# Side-chain substitutions in a minibinder directed at a Granulicella nucleotidyl transferase domain

The target was a polymerase nucleotidyl transferase domain-containing protein from Granulicella, and the sequence used may represent a single domain of it.

Target sequence: MNREFVLDVLREHALELQAAGVAHLRVFGSVARGEAGPESDVDLLVDFDQRKRVTLVSVGSLEHRLGALLGAKVELSSAAWMREPIREQAIREAVVAF

Starting minibinder, 85 residues: SKEIEKKMKKIALEIVKKELKDEDEEKIKELSEIITEIAKKLVYKFMKRQGYDEDGEDFDEDLLFKLFANSVYALSLQVKELLNQ

This is the structural model for those sequences.
């Protein structure tokens, strides 16, 4: 899974994702580091729009939609929810989609 | 822990009773149990992905209960929609 491909797809669908409650989206993990293979999961760091109600059910729906768009398994994480050492690492390597 | 599980069941029953108030008590209890198990699985899986170990000293119980309650609420609304079909 190529990083620039992932970023292009996320940016192309930014308005749809923002309407679904995604204020900002970043790529981290192996894709962001340029270490991903074709079967790698795509790790995304999400900031949710506080005006919209977000649940783990809606997160699951977003992961499914994003997986369909990217052709890969997507795992969403939130900086607001991450345990601090892992959060710091994710933020350091993250690449902004939108 | 048994204390966390007891609190989860109480939270879920309160939410399901409110959202599915038109159902009888036996059905509410049955649905609450089903919704609890689903929401619990979702929340623990999500917490683990965020880097938490449920036995760890820095496990965020406040986050756990907030995410659990929101998940129960969302599932209750989906069940309500199905029951109204």
């Amino acid at each position: 899974m190529n990083r620039e491909f992932v970023l292009d797809v996320l940016r192309e669908h930014a308005l749809e994702l923002q309407a679904a409650g995604v204020a900002h989206l970043r790529v981290f993990g192996s894709v962001a580091r340029g270490e991903a293979g074709p079967e790698s999961d795509v790790d995304l760091l999400v900031d949710f729009d506080q005006r919209k109600r977000v649940t783990l059910v809606s997160v699951g729906s977003l992961e499914h939609r994003l997986g369909a768009l990217l052709g890969a398994k997507v795992e969403l994480s939130s900086a607001a929810w991450m345990r601090e050492p892992i959060r710091e690492q994710a933020i350091r390597e993250a690449v902004v989609a939108f | 822990s048994k204390e966390i599980e007891k609190k989860m069941k109480k939270i879920a029953l309160e939410i399901v009773k409110k959202e599915l108030k038109d159902e009888d008590e036996e059905k509410i209890k049955e649905l609450s149990e089903i919704i609890t198990e689903i929401a619990k699985k979702l929340v623990y899986k999500f917490m683990k992905r965020q880097g938490y170990d449920e036995d760890g000293e820095d496990f965020d119980e406040d986050l756990l209960f907030k995410l659990f309650a929101n998940s129960v609420y969302a599932l209750s609304l989906q069940v309500k929609e199905l029951l109204n079909q």

The site comprised the target's Arg53–Thr55 loop, helical residues Leu56, Val57, Val59 and Glu63, a strand spanning Glu75–Ser77, and the stretch from Ser78 to Ile86. The binder faced it with helices 2 and 3 and the intervening loop. All structures and binding outcomes described here were computed rather than measured. Each mutant was built on, and compared with, the current lead, initially the starting design.

## The hydrophobic patch at Leu56 and Val57

Gln78Phe altered a binder helix 3 residue that only grazed the target's Val57. The substitution was predicted to be neutral and was not kept. Phenylalanine found no lasting contact, suggesting that this position lay too far out for added hydrophobic surface to matter.

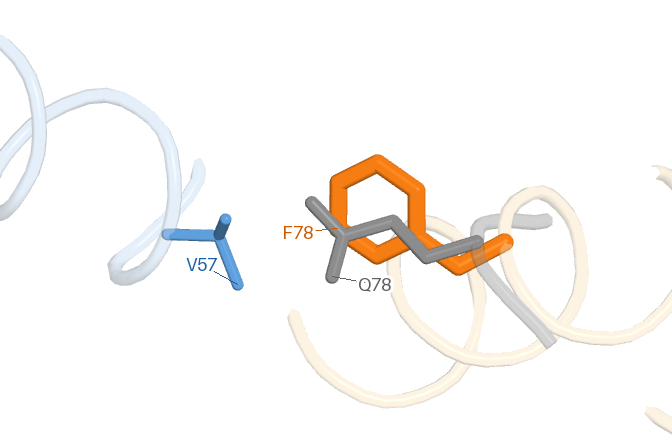
Gln78Phe near target Val57, with the old side chain in gray, the new one in orange and target residues in blue. Here and below, any dashes link polar atoms that lie close in one sampled model; a bond that most other predictions lack is treated as absent in the text.

Leu42Trp+Gly51Arg replaced a helix 2 leucine lying lightly against target Leu56 and Val57, and a loop glycine whose backbone hydrogen-bonded to target Arg83. The mutant ranked far worse, with no reliably placed complex. Tryptophan may have been too bulky, or arginine may have disturbed the turn and repelled Arg83, but the effects could not be separated.

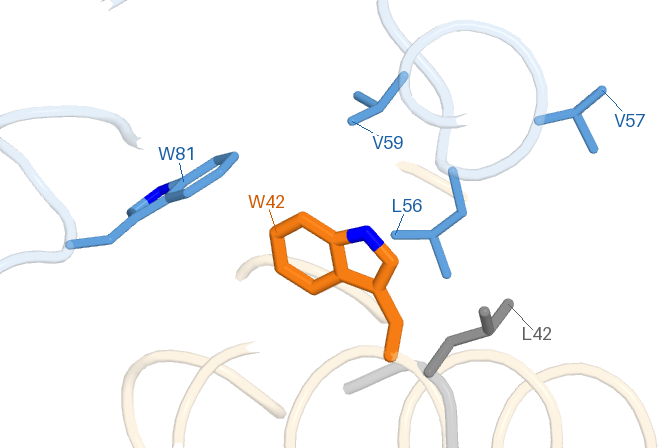
Leu42Trp with target Leu56, Val57, Val59 and Trp81.

In Phe46Trp+Ser71Trp, the original helix 2 phenylalanine had rested on target Leu56 and Trp81, while the helix 3 serine had just reached Leu56. Computed binding went down sharply, and the binder's placement became uncertain. Two indole rings directed at the same leucine probably demanded more room than was available.

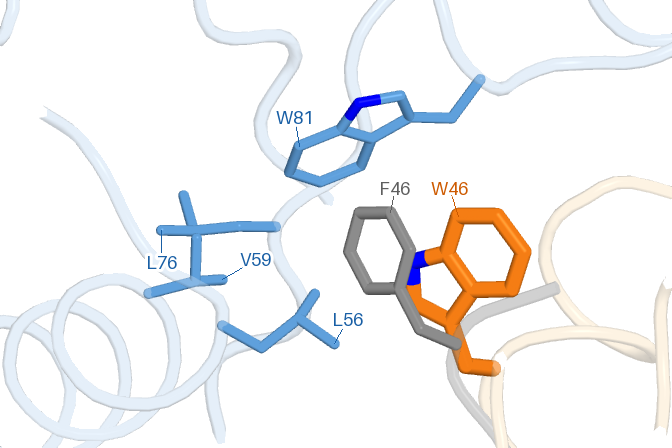
Phe46Trp with target Leu56, Val59, Leu76 and Trp81.

## The Trp81–Arg83 segment and Arg53

Phe46Tyr+Tyr52Phe added a hydroxyl to the ring lying on target Leu56 and Trp81 and removed one from a loop tyrosine, which had contacted target Met82 and Arg83 and hydrogen-bonded to the Trp81 backbone. The mutant scored about level with the current lead and was set aside. Both rings kept their packing, but Tyr46 gained a hydrogen bond to the target's Leu76 backbone while Phe52 lost the one to Trp81. Gain and loss may have cancelled.

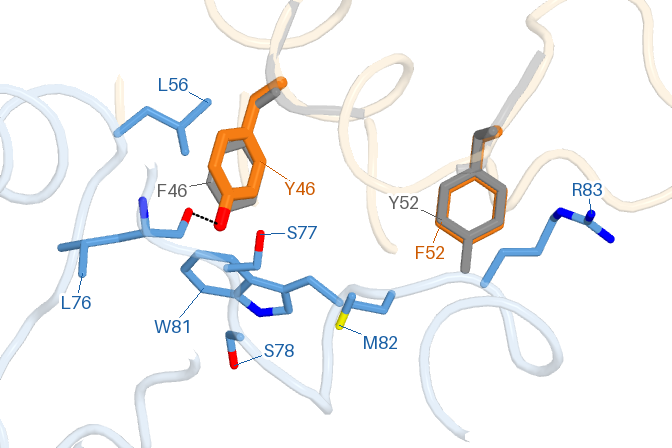
Phe46Tyr+Tyr52Phe with target Leu56, Leu76, Ser77, Trp81, Met82 and Arg83.

Gly51Asn+Tyr52Phe changed adjacent loop residues, the glycine bonded to target Arg83 and the tyrosine bonded to target Trp81. The pair was predicted to be strongly deleterious, and no dependable binding mode emerged. Since Phe52 had been tolerated alongside Tyr46, suspicion fell on the loss of glycine, which may have suited a tight turn, although that substitution was never tested alone.

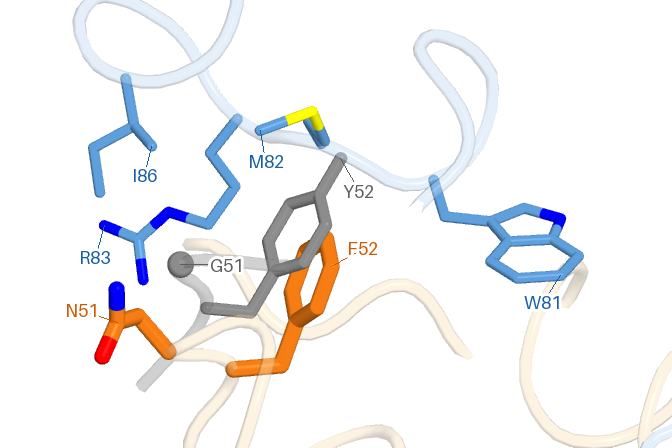
Gly51Asn+Tyr52Phe with target Trp81, Met82, Arg83 and Ile86.

Tyr52Trp+Asn70Asp paired a change at the same loop tyrosine with one at a helix 3 asparagine that had hydrogen-bonded to target Arg53 and contacted Thr55. Computed binding went up substantially, and the mutant became the current lead. Trp52 retained the bond to the Trp81 backbone and the contacts with Met82 and Arg83, while Asp70 formed a salt bridge with Arg53 and stayed against Thr55. A broader ring that could still donate a hydrogen bond and a charged partner for arginine were both plausible contributors.

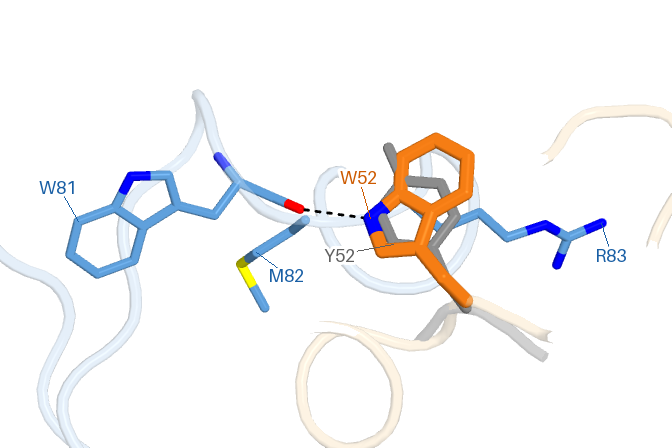
Tyr52Trp with target Trp81, Met82 and Arg83.

Asp58Glu+Tyr73Glu involved a loop aspartate that lay against target Arg83 in a salt bridge, and a helix 3 tyrosine that leaned on target Arg53. This mutant ranked worse. Each glutamate formed a salt bridge with the corresponding arginine but lost the packing against it, while binder Leu67 gained contact with target Leu56 and Trp81. Exposed ion pairs were apparently a poor exchange for close contact along the arginine side chains.

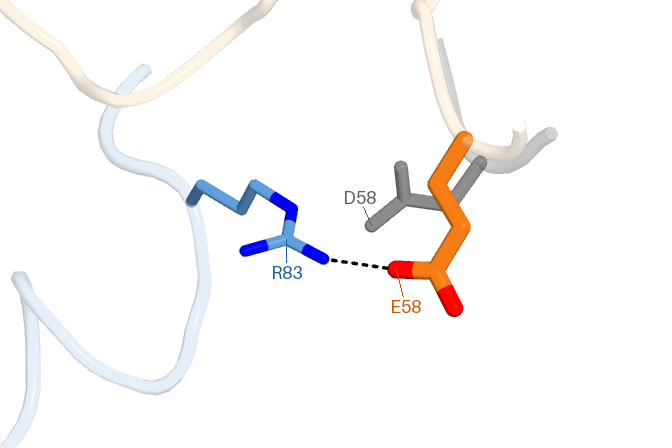
Asp58Glu with target Arg83.

## The strand edge and its surroundings

Arg49Asn removed a helix 2 arginine that had formed a salt bridge with target Glu63, lain against Glu75 and hydrogen-bonded to the Leu76 backbone. The substitution was expected to reduce affinity. Asparagine held no stable contact with the target, presumably because it lacked both the reach and the positive charge for this acidic region.

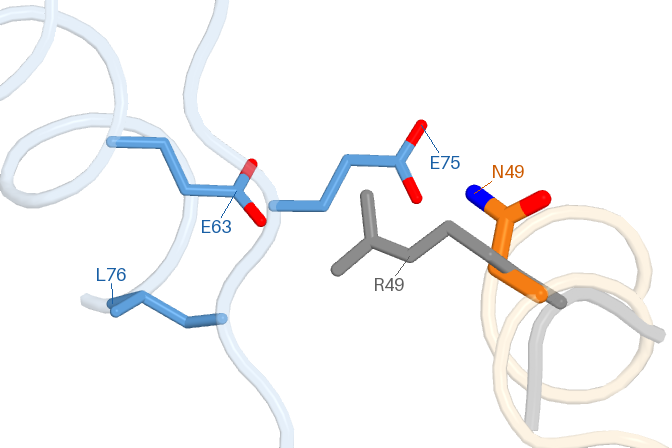
Arg49Asn with target Glu63, Glu75 and Leu76.

Gln50Tyr+Asp70Leu replaced the binder aspartate paired with target Arg53 and a helix 2 glutamine that had hydrogen-bonded to target Ser77 and contacted Ser77 and Trp81. The mutant scored below the current lead. Tyr50 kept that packing and a backbone bond with Arg83, and it reached Met82, but the Ser77 hydrogen bond was lost. Leu70 only brushed Val54 and Thr55. Elsewhere, binder Phe46 shifted from Trp81 toward Val59, and Leu42 and Leu67 settled on Leu56. The added nonpolar contact probably failed to repay the lost polar interactions.

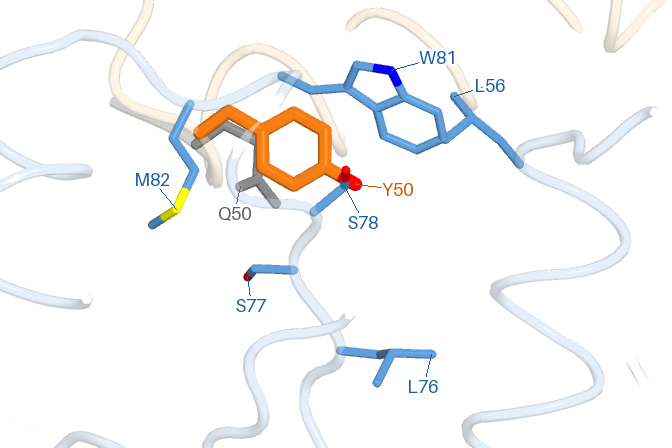
Gln50Tyr with target Leu56, Leu76, Ser77, Trp81 and Met82.

Arg49Ala cut the arginine spanning target Glu63, Glu75 and Leu76 back to a methyl group. Computed binding went down steeply. Alanine made no persistent contact, and this single substitution supported a major role for the arginine. The contacts did not explain why the penalty exceeded that of asparagine.

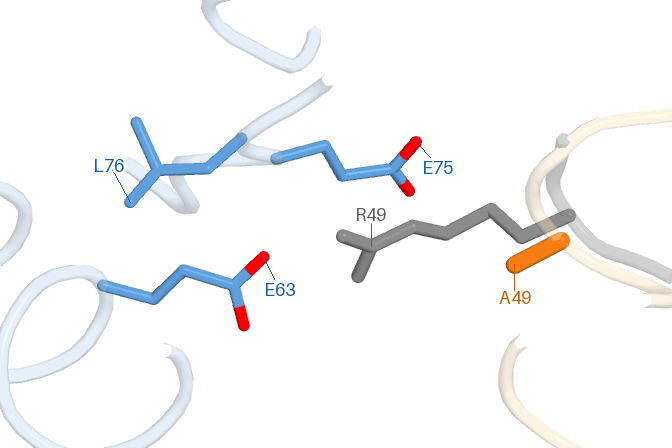
Arg49Ala with target Glu63, Glu75 and Leu76.

Phe46Tyr, now alone, modified the binder ring seated on target Leu56 and Trp81. It was predicted to be beneficial and was carried forward. Tyrosine preserved both contacts and added the hydrogen bond to the Leu76 backbone, and binder Leu67 also came against Leu56 and Trp81. The hydroxyl likely satisfied a backbone group at the strand edge without disturbing the ring's fit. This agreed with the idea that Tyr52Phe had masked a gain earlier, though the background had since changed.

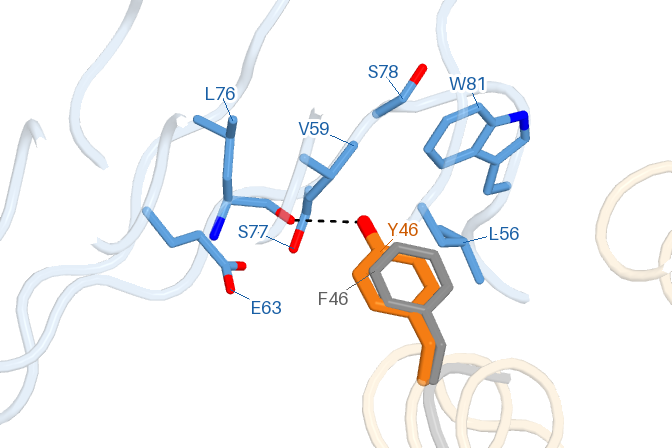
Phe46Tyr with target Leu56, Val59, Glu63, Leu76, Ser77 and Trp81.

## The loops bearing Arg53 and Arg83

Glu30Lys+Tyr73Trp combined a helix 2 position that did not engage the target with the tyrosine resting on target Arg53. The mutant ranked better, and both substitutions entered the current lead. Lys30 remained out of contact, whereas Trp73 covered Thr55 as well as Arg53. The larger aromatic face, well suited to lying against arginine, was the likelier cause, but an indirect effect of the charge reversal was not excluded.

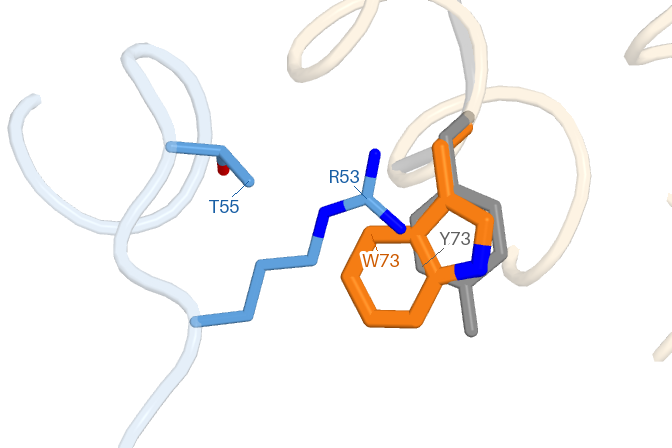
Tyr73Trp with target Arg53 and Thr55.

Trp52Gln+Gln78Leu exchanged the loop tryptophan, which had engaged target Trp81, Met82 and Arg83, and the peripheral glutamine near target Val57. The pair was expected to reduce affinity greatly. Gln52 still bonded to the Trp81 backbone and touched Arg83 but lost Met82, and Leu78 merely skimmed Val57. Given the earlier indifference to phenylalanine at position 78, the result suggested that position 52 needed ring surface as well as a hydrogen-bond donor.

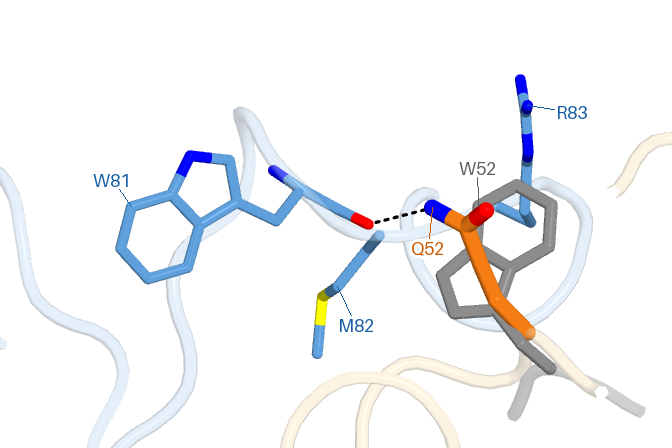
Trp52Gln with target Trp81, Met82 and Arg83.

Ala69Glu+Trp73Glu placed acids at two helix 3 positions, where alanine had been marginally in contact with target Arg53 and tryptophan had covered Arg53 and Thr55. The mutant scored far below the current lead. Glu69 found no regular partner, and Glu73 formed a salt bridge with Arg53 but gave up the packing. Binder Gln50 gained contact with target Ser77. With Asp70 already serving Arg53, further acids may have repelled one another while sacrificing the aromatic cover.

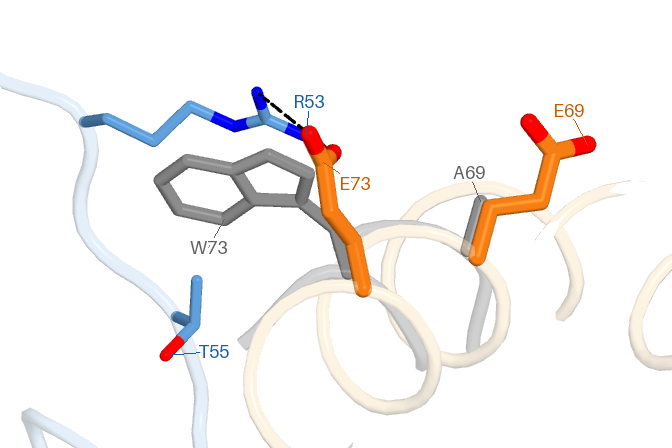
Ala69Glu+Trp73Glu with target Arg53 and Thr55.

## Binder helices 2 and 1

Val43Trp+Arg49Lys changed a helix 2 valine seated on target Leu56 and the arginine that by then formed salt bridges with both Glu63 and Glu75. It was predicted to be highly deleterious. Lys49 kept Glu63 and the Leu76 backbone bond but lost Glu75, and Trp43 made only glancing contact with Leu56. Binder Tyr46 lost its Leu76 bond and Trp81 contact, and Trp52 lost Met82. New binder-to-target contacts, from Leu42 to Val57, Lys45 to Glu63 and Tyr46 to Val59, evidently did not compensate. The rearrangement suggested that the bulky tryptophan had displaced the helix, so lysine could not be judged separately.

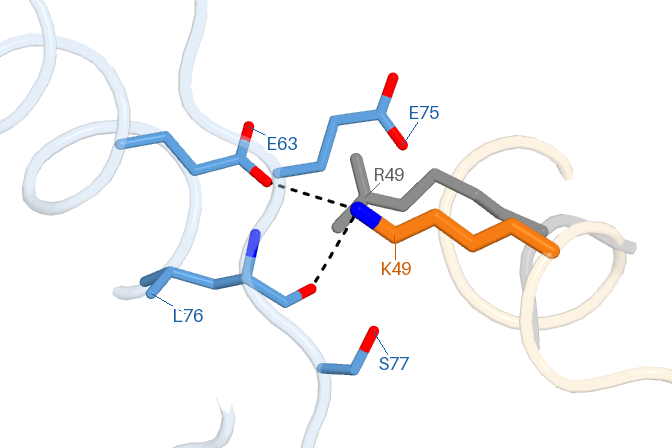
Arg49Lys with target Glu63, Glu75, Leu76 and Ser77.

Leu42Asn+Arg49Glu made a leucine then resting on target Leu56 polar and reversed the charge facing target Glu63 and Glu75. Computed binding went down markedly. Asn42 scarcely reached Leu56, Glu49 had no lasting contact, and binder Gln50 came away from target Trp81. Repulsion among carboxylates probably compounded the loss of the arginine and of hydrophobic contact.

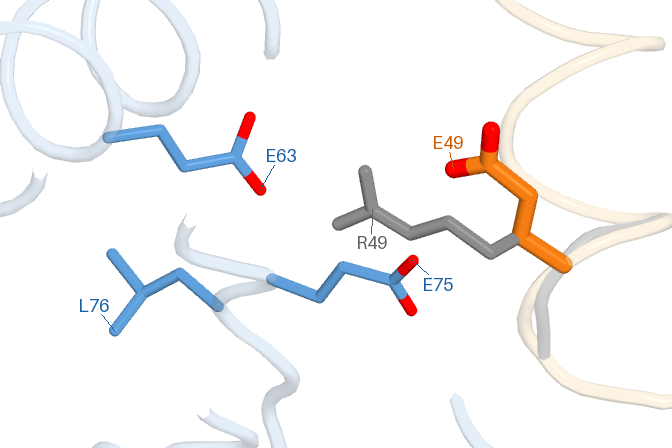
Arg49Glu with target Glu63, Glu75 and Leu76.

Lys7Arg+Glu14Lys altered two helix 1 residues that had no sustained contact with the target. The mutant ranked about the same and was not retained. Neither new side chain engaged the target, consistent with this surface lying outside the interface.

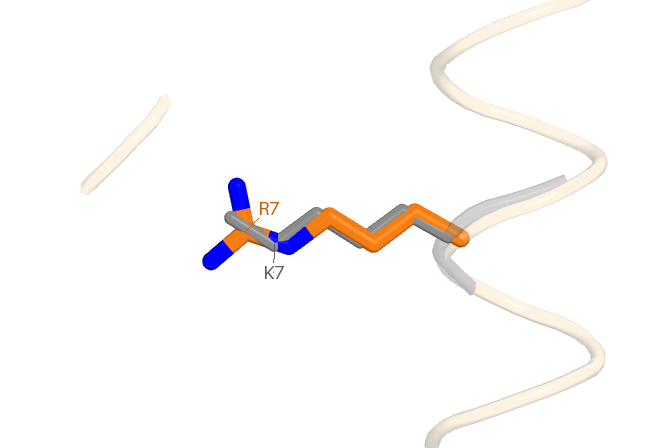
Lys7Arg, with no target residue close enough to be drawn.

## The interface as a whole

The best design carried Glu30Lys+Phe46Tyr+Tyr52Trp+Asn70Asp+Tyr73Trp. It ranked far better than the starting design, and its interface was predicted with confidence.

Final sequence: SKEIEKKMKKIALEIVKKELKDEDEEKIKKLSEIITEIAKKLVYKYMKRQGWDEDGEDFDEDLLFKLFADSVWALSLQVKELLNQ

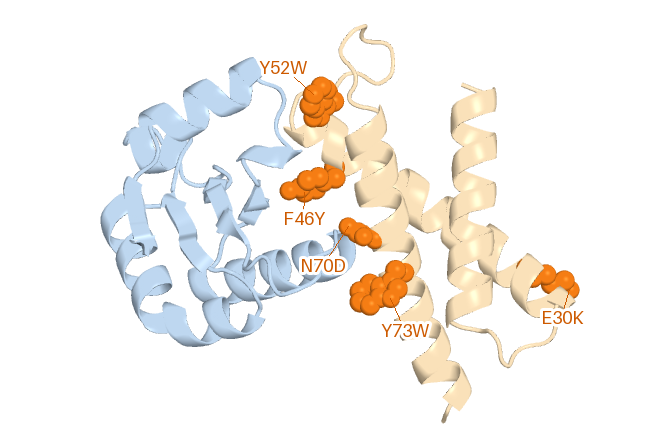
The final complex, with the target in pale blue, the binder in pale orange and side chains that differ from the start as orange spheres.

The predictions favored moderately sized nonpolar side chains over the target's Leu56, Val57 and Trp81, supplied by binder Leu42, Val43, Leu63, Leu67, Ala74 and Leu75. At the strand edge, they favored Tyr46 to combine packing with a bond to the target's Leu76 backbone, Arg49 to span Glu63 and Glu75, and Gln50 to bond with Ser77. These tyrosine and arginine preferences were supported by single substitutions, whereas the others rested on paired changes or modelled contacts alone. Each target arginine was best served by an aromatic ring and an aspartate, with binder Trp52 and Asp58 at Arg83, and Trp73 and Asp70 at Arg53.

The predictions argued against crowding Leu56 with tryptophan at binder positions 42, 43, 46 or 71, replacing Gly51, and shortening or reversing the charge of Arg49. They also disfavored trading the aromatic ring at position 52 or 73 for a polar side chain, even one that kept a hydrogen bond or added a salt bridge.